Scientist: The target is an HTH arsR-type domain-containing protein from a Thermoproteota archaeon. How does the starting minibinder sit on it?

Target: MSYHRMHEEEVLKSSTRSIMVKLAKERVYTTVSELEEELSLSKSAVLWHLGLLEARGKLKSRVIAGKRIYYLPEMEFEAILCYLMAYHVRRKIVKLVLKGMRSISSIALELKMSKSTVHRHVSYLLSYGVLKRKRGELLVSKRASVKLPMLLSSRYWSARGLQR

Starting design: MTREEIKAETYRRYRGRAGGPADIDEFVRWLRENLGDAAAEQFRRLVEANAKDRELAFAQFLFLLDD

Predicted complex (target, then binder):
Amino acid sequence: MSYHRMHEEEVLKSSTRSIMVKLAKERVYTTVSELEEELSLSKSAVLWHLGLLEARGKLKSRVIAGKRIYYLPEMEFEAILCYLMAYHVRRKIVKLVLKGMRSISSIALELKMSKSTVHRHVSYLLSYGVLKRKRGELLVSKRASVKLPMLLSSRYWSARGLQR
Amino acid sequence: MTREEIKAETYRRYRGRAGGPADIDEFVRWLRENLGDAAAEQFRRLVEANAKDRELAFAQFLFLLDD
Repeated sequence: MSYHRMHEEEVLKSSTRSIMVKLAKERVYTTVSELEEELSLSKSAVLWHLGLLEARGKLKSRVIAGKRIYYLPEMEFEAILCYLMAYHVRRKIVKLVLKGMRSISSIALELKMSKSTVHRHVSYLLSYGVLKRKRGELLVSKRASVKLPMLLSSRYWSARGLQR
Repeated sequence: MTREEIKAETYRRYRGRAGGPADIDEFVRWLRENLGDAAAEQFRRLVEANAKDRELAFAQFLFLLDD
């Protein structure tokens, strides 16, 4: 029956969207490619579901450092923090700032990287409130500091495979 | 005690505790005995850098211990 077939299809699509929201919550954020892989869906199918989830306010998205991330609106800062810190260079930069390195020049020297590369990553960290400047010096913000232990979950890191 | 065992014991002792260690001087002594002077001094510096906010210092310290 046509109605029965449409109802079953809509239940499966609703179940898929519920799984996407659960994955975003469990992983703090998610991406199109993660959902394609996890759910064995085409890119267009994933984008269709995400578009509906965004339109209904269940997820929010933002483009950061060239990649669009999706997350629960109430976990926006956590998502941004986790995404930025998933890249080992930004993680090392934040650790050096915590150890007392307060300038791009000193961080670049320590990491054996160009100042322009370090500046670009520091700019992302500043723009999204992970780092702040006080009297010209880099500091880790209070907001980021209280959330740093979230990054230590082994389930979270292994699910992302982003440690380098 | 190895570095990994000390990290595991630190997480076990203080994981889930709001505010981290209640006695900063006792924790600094424990760190000095088990991780050495550098680790103990690093935590003390974090406490001072955060205006003696133990929660922030402990969160930052745990993050530095990772890796």

Colleague: It binds through its fourth helix in the model. Binder Phe63 nestles among target Met85, Arg91, Lys95, Leu98, Leu148 and Leu151, and binder Leu64 lies against Lys95, Leu98 and Lys99. The binder's Gln60 hydrogen-bonds to target Ser145, while its Leu56 and Ala59 meet Lys142 and Pro149, respectively. Every structure and binding effect here is computed, not measured.

Scientist: What does Asp66Ser do, in the binder's tail?

Colleague: It is predicted to improve binding and is carried forward. Serine keeps the backbone hydrogen bond to target Lys95 but leaves Leu152, while binder Gln42 gains contact with Lys99. Shedding a charge beside a hydrophobic leucine may help.

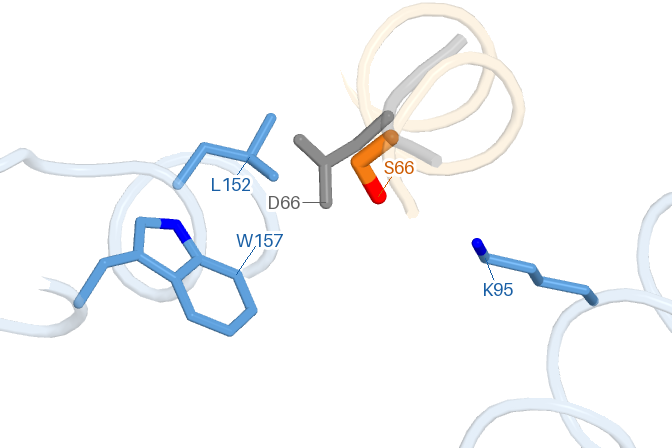
Asp66Ser near target Lys95, Leu152 and Trp157, with the old side chain gray, the new one orange and target residues blue. Each close-up shows one of several predicted models, with close polar atoms joined by dashes; only those that persist from model to model count as bonds in the text.

Scientist: And Tyr11Leu, in helix 1?

Colleague: That is predicted to impair binding severely, leaving no reliable pose. Tyr11 has no consistent target contact in this design, so the interface doesn't explain the loss.

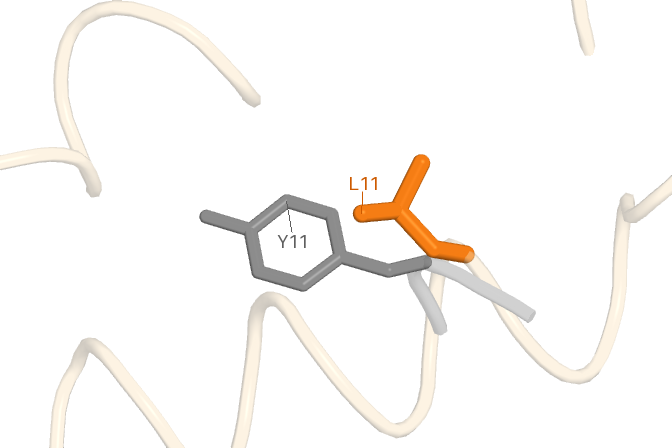
Tyr11Leu laid onto the earlier pose, with no target residue close enough to draw.

Scientist: What about Gln42Leu, in helix 3?

Colleague: Binding is predicted to be impaired, so glutamine stays. It rests against target Lys99, whereas leucine finds no lasting partner. A polar side chain may better suit this charged edge.

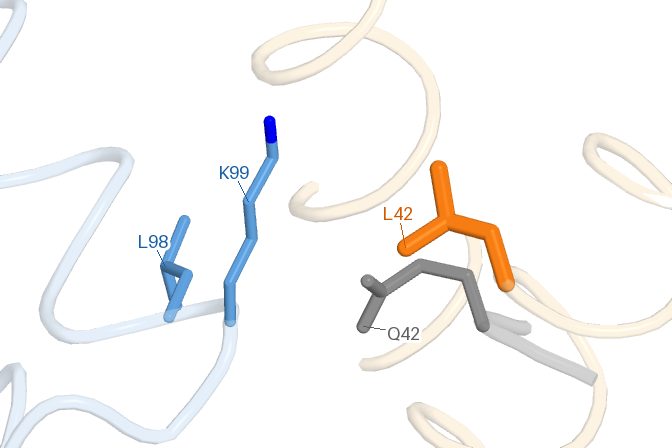
Gln42Leu near target Leu98 and Lys99.

Scientist: How does Leu64Ile fare?

Colleague: Predicted binding is essentially unchanged, and leucine stays. Isoleucine still touches target Leu98 and Lys99 but misses Lys95, and binder Phe63 loses Met85. A similarly sized aliphatic group seems adequate.

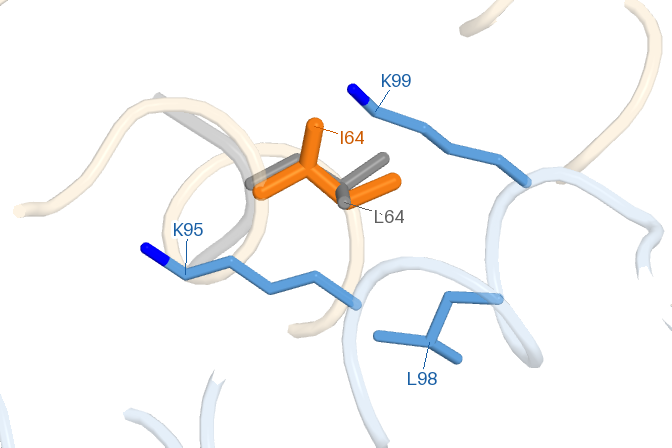
Leu64Ile beside target Lys95, Leu98 and Lys99.

Scientist: And Leu64Ala?

Colleague: It is predicted to impair binding greatly, with no dependable placement. A methyl group probably cannot cover target Leu98 and the nonpolar stems of Lys95 and Lys99 as leucine does.

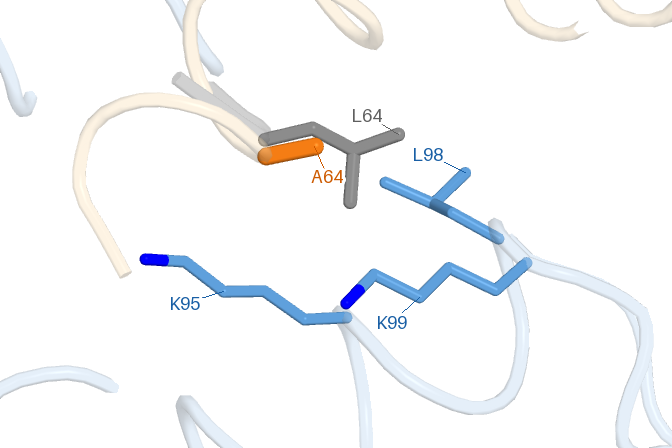
Leu64Ala laid onto the earlier pose, beside target Lys95, Leu98 and Lys99.

Scientist: What happens with Leu56Ser+Leu64Trp?

Colleague: The pair is predicted to impair binding sharply, and the pose becomes uncertain. Serine may forfeit Leu56's packing on target Lys142, Ser145 and Val146, and tryptophan may crowd the Leu98 patch. Their effects can't be separated.

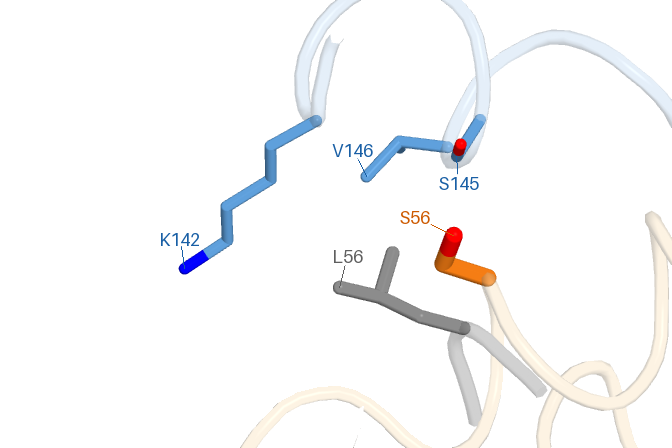
Leu56Ser laid onto the earlier pose, near target Lys142, Ser145 and Val146.

Scientist: What of Trp30Leu, in helix 2?

Colleague: It makes no real difference to predicted binding and isn't kept. Neither side chain steadily touches the target, though binder Phe63 loses Met85.

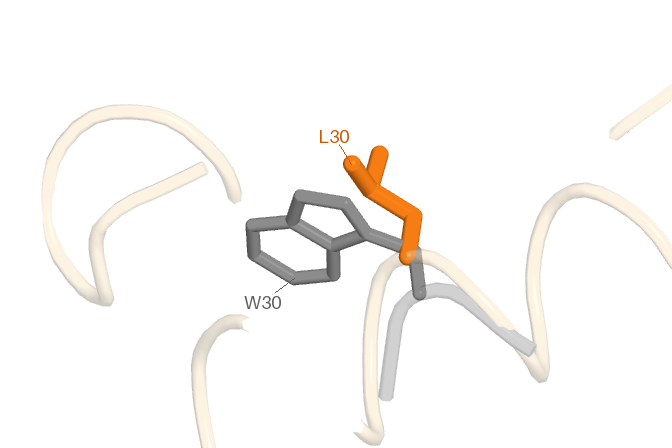
Trp30Leu, with no target residue near enough to show.

Scientist: How about Leu64Tyr?

Colleague: Tyrosine is predicted to impair binding heavily, and no convincing pose emerges. Its ring and hydroxyl may fit poorly among target Lys95, Leu98 and Lys99. Taken with alanine and isoleucine, this suggests a site that favors a medium-sized aliphatic group.

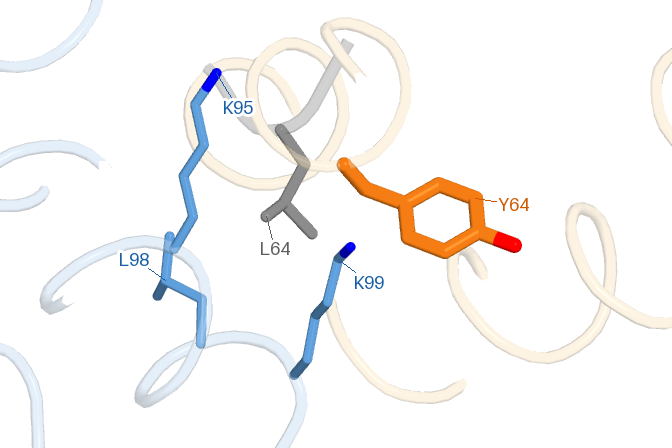
Leu64Tyr laid onto the earlier pose, beside target Lys95, Leu98 and Lys99.

Scientist: What comes of Tyr14Phe+Glu55Asn+Leu56Ile?

Colleague: Together they are predicted to improve binding, giving a new running best. In helix 1, Phe14 reaches target Pro149, where tyrosine had no steady contact, and binder Leu62 joins it. Ile56 keeps target Lys142 and Val146 but drops Ser145, and position 55 stays off the interface. More nonpolar cover for Pro149 could be the reason, but no single change can be credited.

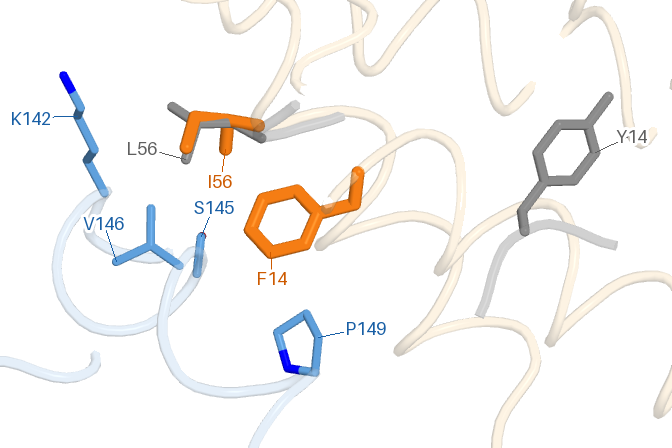
Leu56Ile and Tyr14Phe near target Lys142, Ser145, Val146 and Pro149.

Scientist: And Arg54Pro+Leu62Ala?

Colleague: This step is predicted to improve binding, and both changes carry forward. Contacts don't account for it: position 54 has no steady partner either way, Ala62 touches target Pro149 as leucine did, and binder Phe14 and Ile56 lose Pro149 and Val146, respectively. Proline often suits the start of a helix, so it might steady helix 4.

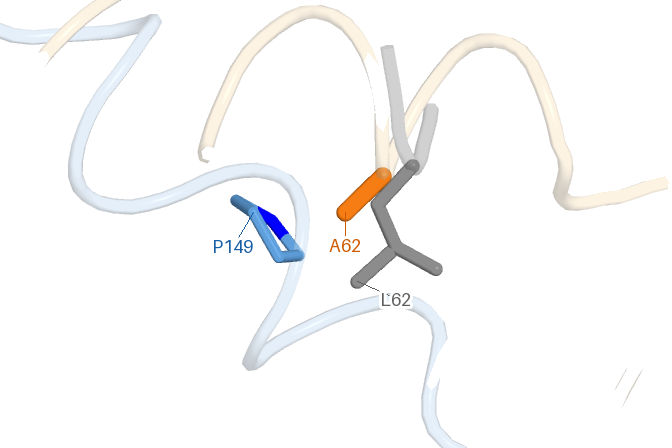
Leu62Ala beside target Pro149.

Scientist: What does Leu46Gln do, in helix 3?

Colleague: It is predicted to impair binding greatly. Leucine sits against target Leu98, which glutamine only grazes. Binder Ile56 gains Val146 and Phe63 gains Met85, but these apparently cannot make up for a polar group at a hydrophobic contact.

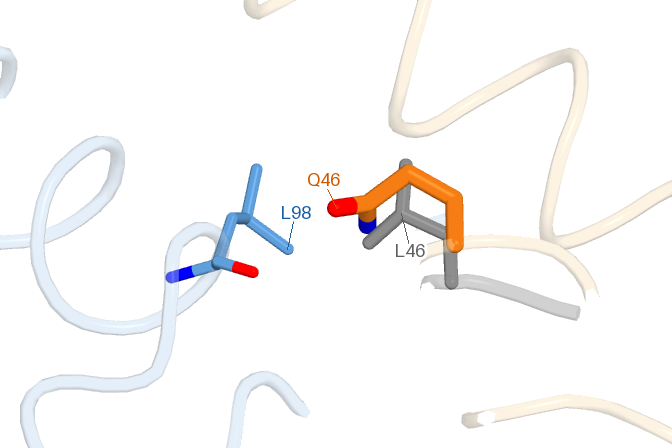
Leu46Gln beside target Leu98.

Scientist: How does Phe14Leu+Ala62Met compare?

Colleague: Predicted binding stays about level, so the running best stands. Leu14 loses phenylalanine's contact with target Val146, while Met62 keeps Pro149. Binder Phe63 trades Leu98 for Met85, Arg91 and Leu151, and binder Tyr11 and Leu46 come away from Pro149 and Leu98. Gains and losses may cancel.

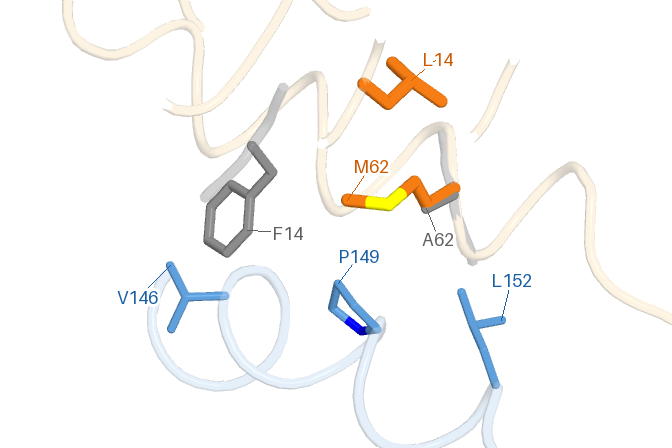
Ala62Met and Phe14Leu near target Val146, Pro149 and Leu152.

Scientist: And Ile56Tyr+Phe63Tyr+Leu64Gln?

Colleague: The combination is predicted to impair binding severely, with no trustworthy pose. Ile56's contact with target Lys142 passes to a bulky ring. Position 63 brings a hydroxyl among target Val94, Leu98, Leu148 and Leu152, and position 64 turns polar beside Leu98. Burying polar groups is a plausible cost, though any of the changes could be responsible.

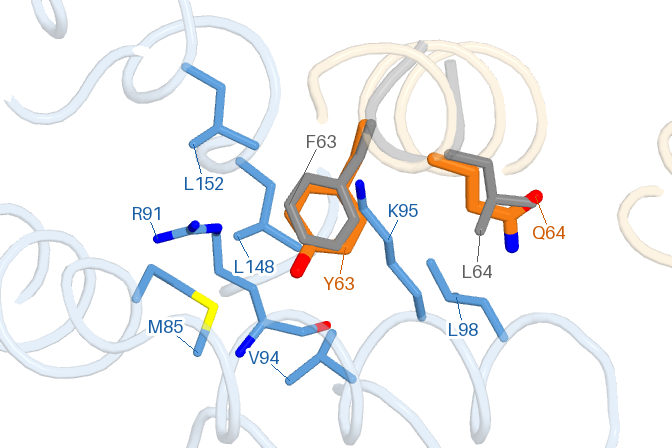
Phe63Tyr and Leu64Gln laid onto the earlier pose, near target residues including Val94, Lys95, Leu98 and Leu148.

Scientist: What about going back with Ala62Leu?

Colleague: Binding is predicted to be much the same, and alanine stays. Leucine adds target Leu152 to Pro149; binder Phe14 gains Pro149, and Phe63 swaps Leu98 for Arg91. Since undoing Leu62Ala matters so little, Arg54Pro probably supplied that pair's benefit.

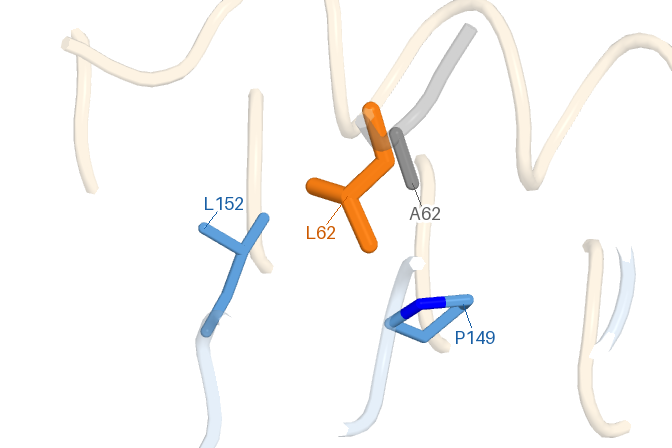
Ala62Leu beside target Pro149 and Leu152.

Scientist: And Lys7Met, in helix 1?

Colleague: It leaves predicted binding about where it was and isn't adopted. Both side chains merely brush target Leu152, probably too lightly for their chemistry to matter, and binder Phe63 loses that residue.

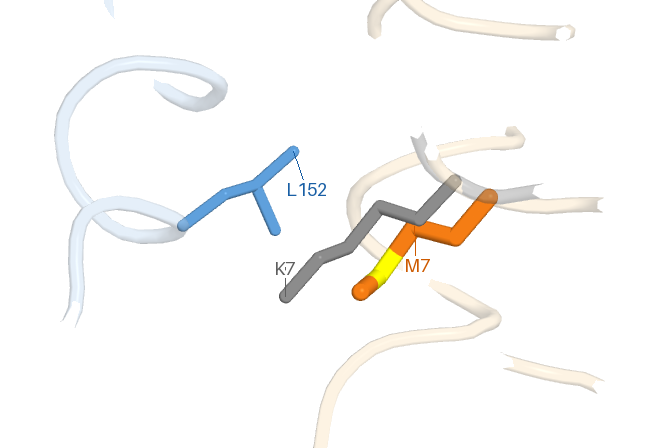
Lys7Met near target Leu152.

Scientist: How does Tyr11Leu fare on the running best as it now stands?

Colleague: Here it is predicted to improve binding, and it is kept. Tyr11 now lies against target Pro149, and leucine preserves that contact. Binder Phe14 also reaches Pro149, while Phe63 exchanges Leu98 for Met85. The same change was very damaging when position 11 had no steady partner, so the intervening changes may have created a setting where leucine fits.

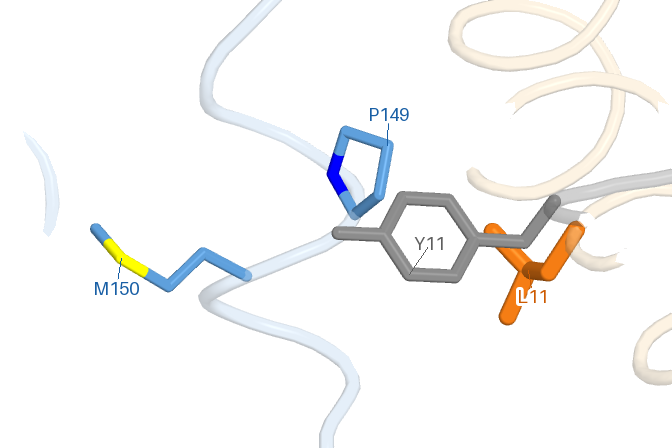
Tyr11Leu near target Pro149 and Met150.

Scientist: What happens with Glu4Lys+Leu64Phe?

Colleague: The pair is predicted to impair binding and is dropped. Lys4 loses glutamate's faint contact with target Arg164, perhaps through charge repulsion. Phe64 retains only Lys99, giving up Lys95 and Leu98, and binder Gln42 leaves Lys99 to hydrogen-bond with Leu98's backbone. That fits a poor match for rings at position 64, though neither change is isolated.

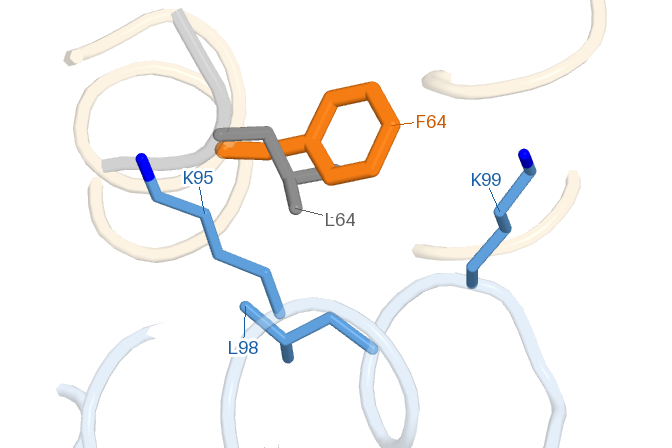
Leu64Phe beside target Lys95, Leu98 and Lys99.

Scientist: Which design comes out best overall?

Colleague: The one carrying Tyr11Leu+Tyr14Phe+Arg54Pro+Glu55Asn+Leu56Ile+Leu62Ala+Asp66Ser. It is predicted to bind far better than the start, with a confidently modelled interface.

Final design: MTREEIKAETLRRFRGRAGGPADIDEFVRWLRENLGDAAAEQFRRLVEANAKDPNIAFAQFAFLLSD

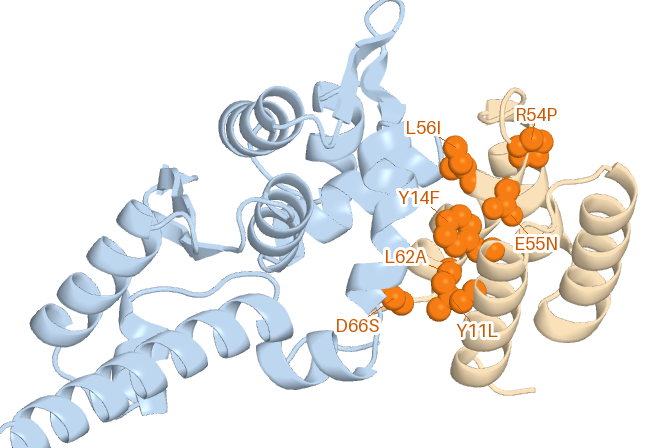
The final complex, with the target pale blue, the binder pale orange and side chains that differ from the start as orange spheres.

Scientist: So what does this target want from a binder?

Colleague: The predictions favor a hydrophobic center. Binder Phe63 sits among target Met85, Val94, Lys95 and Leu148, while binder Leu46 and a leucine or isoleucine at 64 cover Leu98. Nearby, the binder's Leu11, Phe14, Ile56 and Ala59 give nonpolar cover to target Val146 and Pro149, although Leu11 is favored only in the later design.

Around that center, the modelled interface is polar: binder Gln42 meets Lys99, Asp53 forms a salt bridge with Lys142, Gln60 hydrogen-bonds to Ser145, and Ser66's backbone bonds to Lys95. Proline appears useful at the start of helix 4, and positions 7, 30 and 62 tolerate the alternatives tried.

The predictions argue against glutamine at 46, leucine at 42, and alanine or tyrosine at 64. Other rings or glutamine at 64, tyrosine at 63, and serine or tyrosine at 56 also look risky, though they appear only in combinations.